# Side-chain swaps in a minibinder against a YjbQ family protein

The target was a YjbQ family protein from Bacteria candidate phyla: MTTTMPITLELQTQSAKEVVDITARVEALIGGASGGSCHLFLRQTTAGLMVVTNETGVPEDIMDILQTLTPPIAFRHDSRAHVAAHFLSALVGPSVHVPVRDGKLALGEFQRIVLMEFEGPRRREVEMRLLADA

The starting design was a 69-residue minibinder: PIAALVFFKYVQPDAFKKFAENVDDEMKAAYKRMGRARVRERFKAEGESDEDTEKMQDAFSRVVDQLFS

Modelled complex:
């Protein structure tokens, strides 16, 4: 297994809560690697990364469902919105790992890698690392 | 991880029910332990008290419990 140098994907979210499809940008950075695994890590703690289906309305439904899971807890020095964003980030997680095959992400036909924005608009940084087959 | 399972339950509840029948107490504890550790790291990094951090860890545990109820 061979690890490439990490690449940072920078993006600007536009809304307080948003689902951003980053699949095409990640795939462009694979650069024709024949096999292995693509590892993505989101550097901020108020958003998350996940793989979802991109059927119409489904990513938005996922965001809505996640919002229902936030606890009704307010901290003395933090807004409920900020606390909820950190909670949802912990629930979703900052990482995805996607196999690479034939120079492409080995995703199902409707699968997309999305950044789940919980406290936007904000500059977001996703670290990408390709672990190529030996 | 937990978010993907929440989505699975809401989109394919019958399939999730079958999956959940094979999740034992140790596996649930593992989901809780991992999530609680992530919550702790994030809230401690924000400077939150141990007491407030634990409240959020307990909230995470309740999400796991509800998921498999």
């Amino acid at each position: 297994m061979t690890t490439t140098m990490p690449i940072t994907l920078e993006l600007q979210t536009q809304s307080a809560k948003e689902v951003v499809d980053i699949t095409a940008r990640v795939e462009a950075l694979i650069g024709g690697a024949s096999g292995g695994s693509c590892h993505l890590f989101l550097r901020q703690t108020t958003a998350g990364l996940m793989v979802v289906t991109n059927e119409t309305g489904v990513p938005e439904d996922i965001m809505d469902i996640l919002q229902t899971l936030t606890p009704p807890i307010a901290f003395r020095h933090d807004s409920r919105a900020h606390v909820a964003a950190h909670f949802l980030s912990a629930l979703v997680g900052p990482s995805v790992h996607v196999p690479v095959r034939d120079g492409k992400l080995a995703l199902g036909e409707f699968q997309r890698i999305v950044l789940m924005e919980f406290e936007g608009p904000r500059r977001r940084e996703v670290e990408m690392r390709l672990l190529a087959d030996a | 991880p937990i978010a993907a399972l929440v989505f699975f339950k809401y989109v394919q509840p019958d399939a999730f029910k079958k999956f959940a029948e094979n999740v034992d107490d140790e596996m649930k504890a593992a989901y809780k332990r991992m999530g609680r550790a992530r919550v702790r790291e994030r809230f401690k990094a924000e400077g939150e008290s141990d007491e407030d951090t634990e409240k959020m860890q307990d909230a995470f545990s309740r999400v796991v419990d509800q998921l498999f109820s």

The site was a largely helical, nonpolar surface. Binder helix 1 lay against target V58, I62, I65, L69, L91 and V92. Binder helices 3 and 4 covered target P71, I73, F75, V83, H86, F87 and A90, beside a polar rim that included target T45, D78 and S89.

Nothing was measured: all structures and outcomes here are computed predictions. Each mutant carried one swap in the binder and was compared with the template, the best design up to that point.

## 1. M56H

Versus the template, M56H was predicted to bind far worse. Binder M56, in helix 4, had nestled among target P71, I73, F75, V83 and F87, and the mutant could not be placed reliably. A rigid, polar imidazole was probably a poor substitute for a flexible thioether in this greasy pocket.

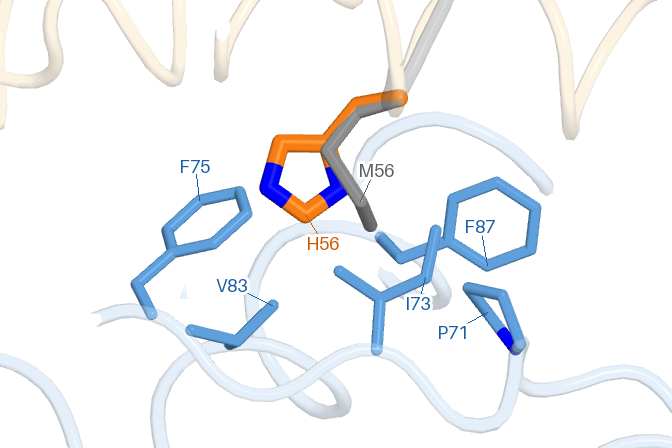
M56H laid onto the earlier design's pose, with the old side chain gray, the new one orange, and target P71, I73, F75, V83 and F87 blue. Each close-up shows one of several predicted models, with close polar atoms joined by dashes; the description keeps to bonds found in a majority of the models.

## 2. P1L

P1L seemed to diminish predicted affinity. The binder's N-terminal proline had only grazed target V92, yet with leucine the binding mode became uncertain. So marginal a contact did not explain the loss.

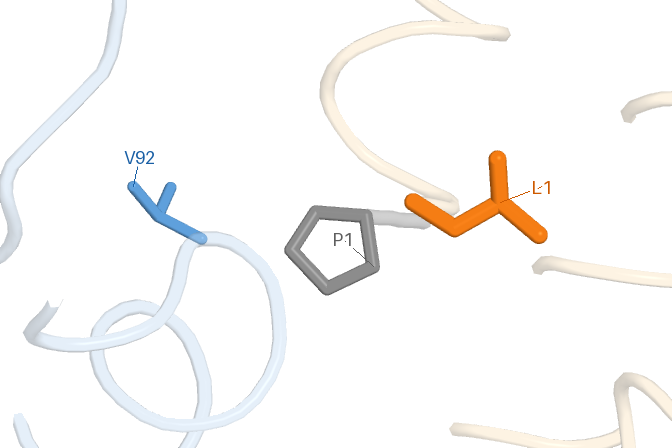
P1L beside target V92.

## 3. V63W

Relative to the template, V63W made the design a far poorer predicted binder. Binder V63, in helix 4, had rested on target F87. No dependable complex emerged with tryptophan, suggesting that the space could not hold an indole.

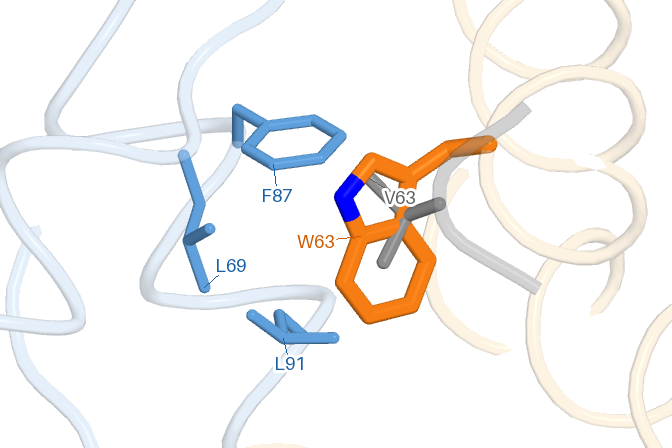
V63W with target L69, F87 and L91.

## 4. A59G

The A59G mutant, built from the template, was the weaker binder in the prediction. The methyl of binder A59 had touched target P71 and F87, and without it the docking was unresolved. Glycine may have both left a gap and loosened helix 4.

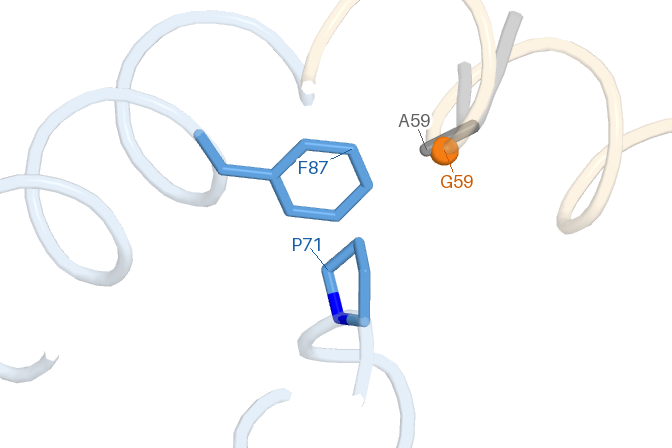
A59G with target P71 and F87.

## 5. F43D

F43D was predicted to be unfavorable for binding. Binder F43, in helix 3, had lain against target F75, V83 and H86, whereas the mutant had no well-defined position. Aspartate presumably gave up that packing and brought a charge to a surface where it would be poorly solvated.

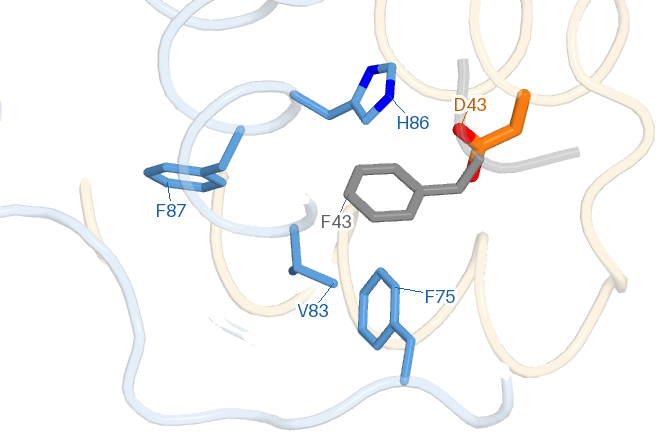
F43D among target F75, V83, H86 and F87.

## 6. R38I

Versus the template, R38I was expected to bind worse. Binder R38, in helix 3, had leaned on target A90 and hydrogen-bonded to its backbone. The mutant's placement was uncertain, but short, branched isoleucine plausibly lacked the reach of arginine.

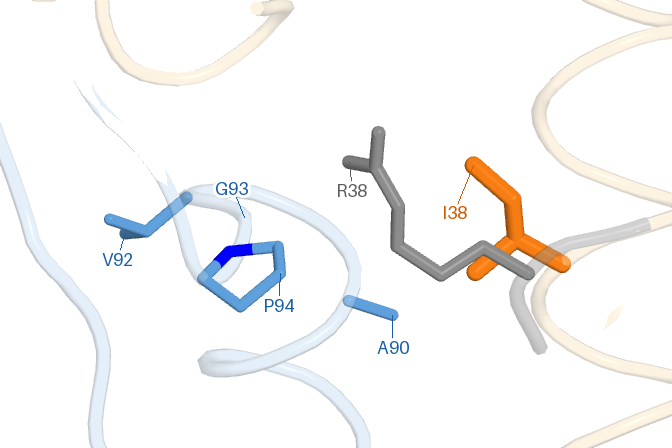
R38I near target A90, V92, G93 and P94.

## 7. E48Y

E48Y seemed to enhance predicted affinity. Binder E48, in a loop, had touched target F75 while holding its negative charge near target D78. Tyrosine packed against both and hydrogen-bonded to D78, probably turning a repulsion into an attraction.

Elsewhere, binder F43 shifted from target F75 to F87, binder Y10 reached target I62, and binder E46 formed a hydrogen bond with target T45. Binder A3 lost its backbone hydrogen bond to target L91, and binder F7 left target V58. This mutant became the template.

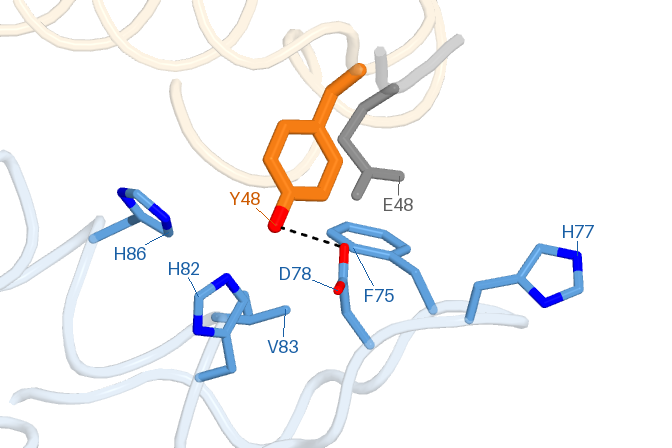
E48Y with target F75, D78, H82, V83 and H86.

## 8. F43R

Relative to the template, F43R made the design a much poorer binder in the prediction. The phenyl ring had sat against target V83, H86 and F87, and arginine yielded no trustworthy arrangement. With both charges now disfavored, the patch appeared to need a nonpolar partner.

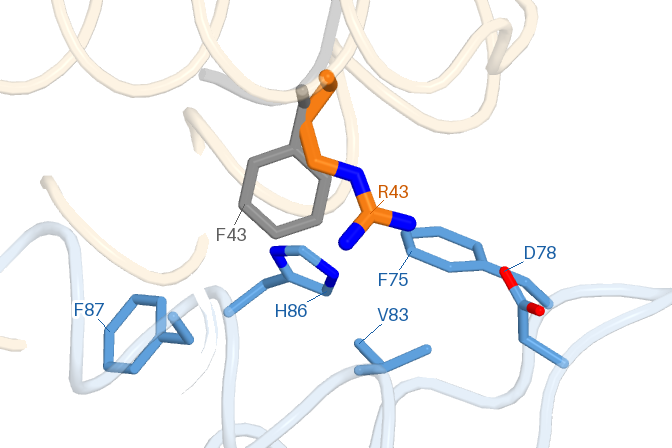
F43R with target F75, D78, V83, H86 and F87.

## 9. F60W

The F60W mutant, built from the template, was the weaker predicted binder. Tryptophan kept the contacts of this helix 4 position with target F87 and L91, but binder Y48 lost target F75 and binder M56 lost target I73. The larger ring may have pried the neighboring interface apart.

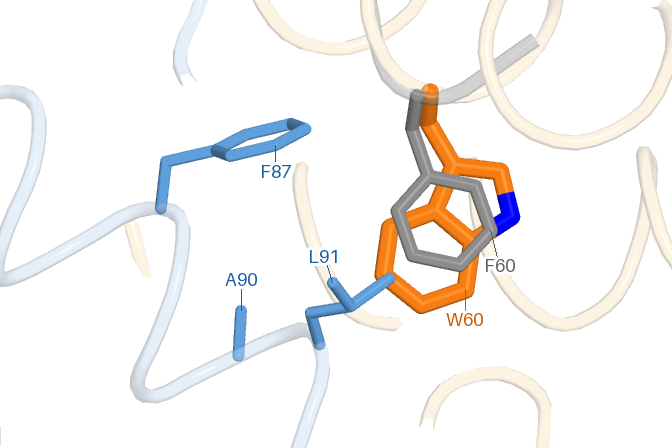
F60W against target F87, A90 and L91.

## 10. K55T

K55T was roughly neutral for predicted binding. Binder K55, in helix 4, had merely brushed target I73 and F75, and threonine brushed only I73. Although binder M56 lost its contact with target I73, position 55 seemed too peripheral to matter much. The template kept lysine.

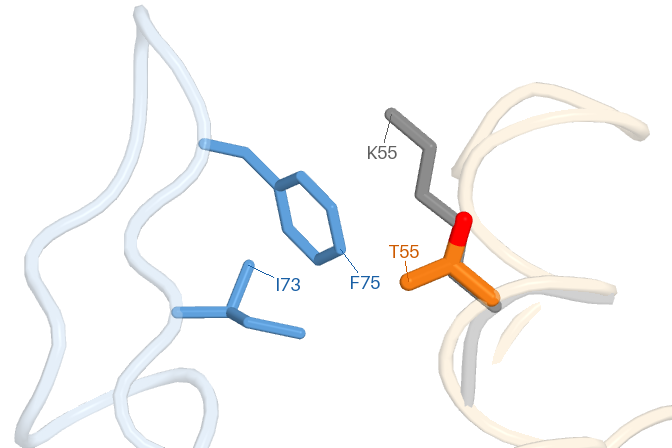
K55T beside target I73 and F75.

## 11. Y48R

Versus the template, Y48R was computed to bind worse. Arginine formed a salt bridge with target D78 but surrendered tyrosine's packing on target F75 and D78. Binder F7, Y10 and F43 also parted from target V52, I62 and F87, respectively. An ion pair apparently could not repay the lost packing.

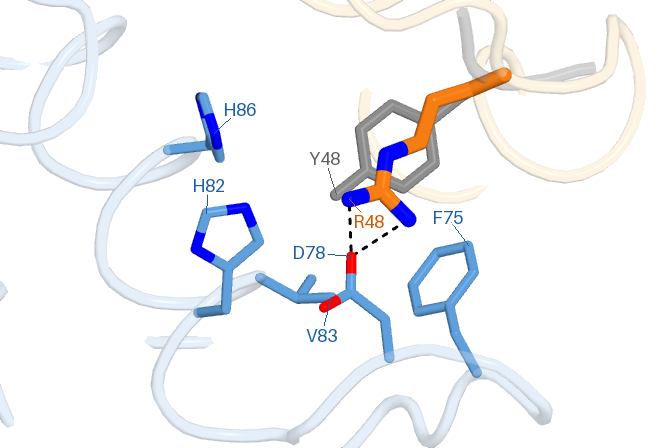
Y48R with target F75, D78, H82, V83 and H86.

## 12. V63F

V63F seemed to diminish predicted affinity sharply. In this template, binder V63 fitted against target L69 and F87. Phenylalanine, like tryptophan, left the complex ill-defined, strengthening the inference that aromatic rings were too bulky here.

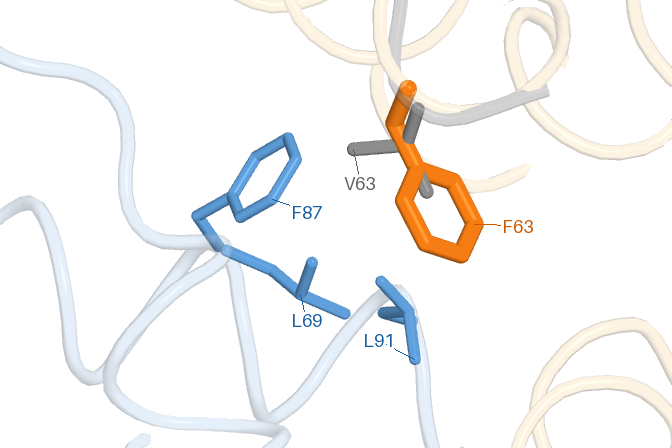
V63F with target L69, F87 and L91.

## 13. R42V

Relative to the template, R42V made the design a better predicted binder. Binder R42, in helix 3, had hydrogen-bonded to target S89 and touched target A90. Valine gave up the bond but packed against target T45, H86 and A90. Meanwhile, binder R38 exchanged its hydrogen bond to target A90 for contact with target P94. Compact nonpolar packing was probably worth more than polar bonds that compete with water. R42V joined E48Y in the template.

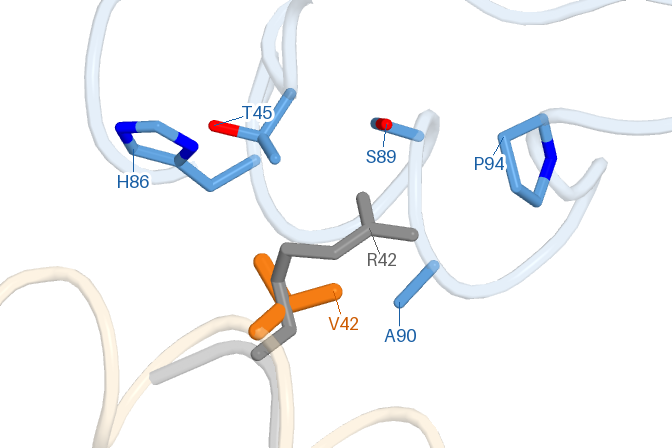
R42V among target T45, H86, S89, A90 and P94.

## 14. R38I

The R38I mutant was built again, from the updated template, and was by far the weaker predicted binder. Arginine had spanned target A90 and P94, whereas isoleucine reached only A90, and binder V42 lost target H86. Since the arginine's hydrogen bond was already absent from this template, its length was the likelier asset.

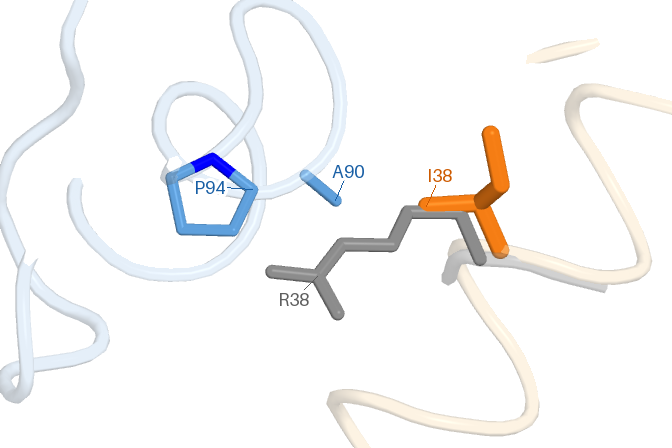
R38I beside target A90 and P94.

## 15. A3I

A3I was predicted to be about neutral for binding. Binder A3, in helix 1, had contacted target M50, L91 and V92, while isoleucine met target L66 and L91. Binder F7 moved off target T53 and onto I65 and L66, and binder Y48 lost target V83. Gains and losses apparently cancelled, and alanine was retained.

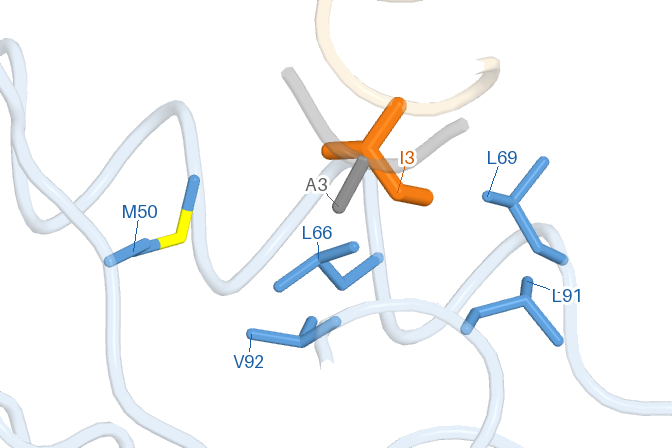
A3I with target M50, L66, L69, L91 and V92.

## 16. F43L

Versus the template, F43L was predicted to bind worse. Phenylalanine had covered target V83, H86 and F87, but leucine scarcely reached H86. A restored backbone hydrogen bond between binder A3 and target L91 did not compensate. Hydrophobicity alone seemed insufficient without the ring's breadth.

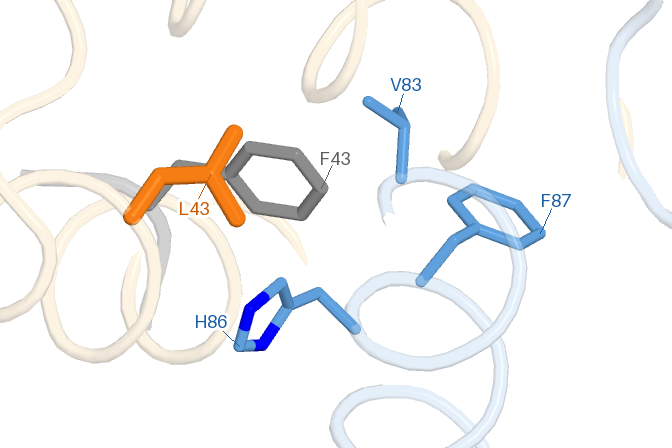
F43L with target V83, H86 and F87.

## 17. Y48N

Y48N seemed to lower computed affinity. Asparagine stayed on target F75 but lost tyrosine's packing against target D78 and V83, along with the hydrogen bond to D78. Binder F43 picked up target F75, and binder E46 switched its hydrogen bond from target T45 to H86. The amide was probably too short to bridge the same surface.

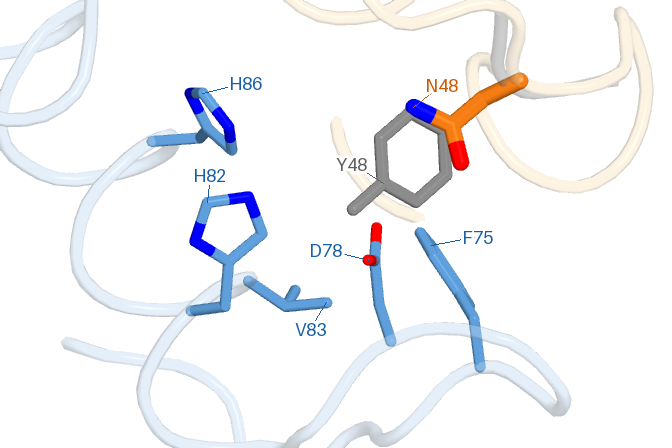
Y48N with target F75, D78, H82, V83 and H86.

## 18. F60M

Relative to the template, F60M made the design a far better predicted binder. Methionine touched target F87 and L91, just as phenylalanine had, while binder Y48 moved from target V83 to H86. These small changes did not account for so large a gain, though a slimmer, flexible chain may have let helix 4 seat more comfortably. The swap was carried forward.

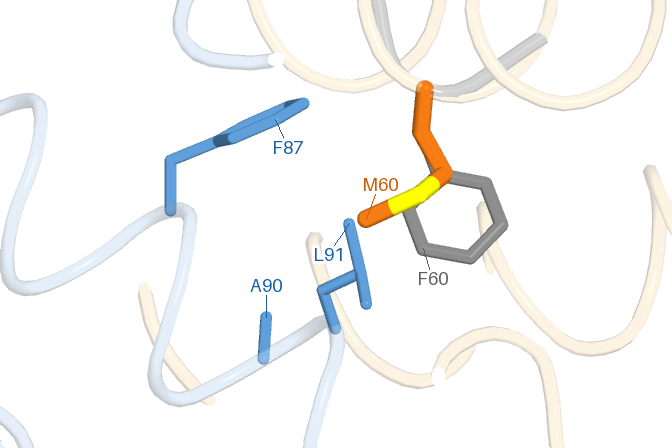
F60M against target F87, A90 and L91.

## 19. V6M

The V6M mutant, built from the template, was expected to be the weaker binder. Both side chains at this helix 1 position contacted target L69, but in the mutant binder I2 lost target L91. The longer chain found no new partner and may have displaced the start of the helix.

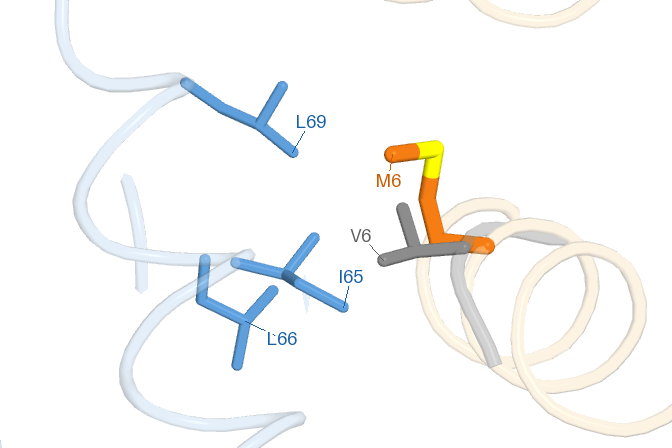
V6M near target I65, L66 and L69.

## What the target wants from a binder

The best design combined R42V, E48Y and F60M and was predicted to bind far better than the start: PIAALVFFKYVQPDAFKKFAENVDDEMKAAYKRMGRARVREVFKAEGYSDEDTEKMQDAMSRVVDQLFS

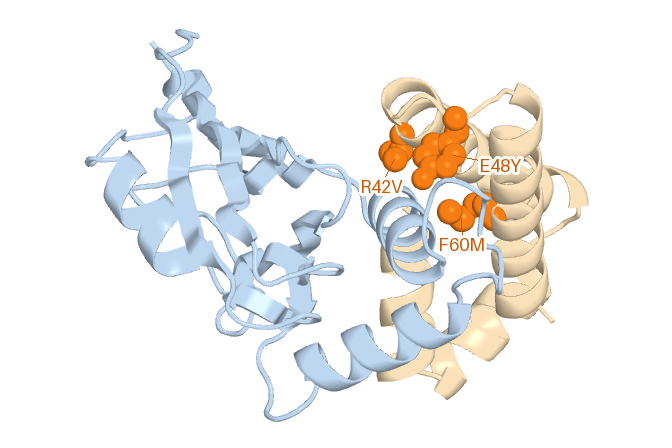
The final complex, with the target pale blue, the binder pale orange, and the swapped side chains V42, Y48 and M60 as orange spheres.

The predictions favored a closely fitted nonpolar core around target F87, built from binder F43, M56, A59, M60 and V63. This meant a broad aromatic ring at 43, flexible methionines at 56 and 60, and small hydrophobic side chains at 59 and 63.

At the rim, they favored tyrosine at binder position 48, lying on target F75 while hydrogen-bonding to target D78. Compact valine suited binder position 42, and long arginine at 38 reached target A90 and P94. In binder helix 1, valine was preferred to methionine at 6. Binder positions 3 and 55 each tolerated the one swap tried.

Within the binder, the predictions disfavored charge or a smaller aliphatic chain at 43, histidine at 56, glycine at 59, and aromatic bulk at 60 or 63. They also argued against isoleucine at 38, leucine at 1, and charged or short side chains at 48. Overall, a side chain that matched the available space appeared to count for more than added size or an extra polar bond.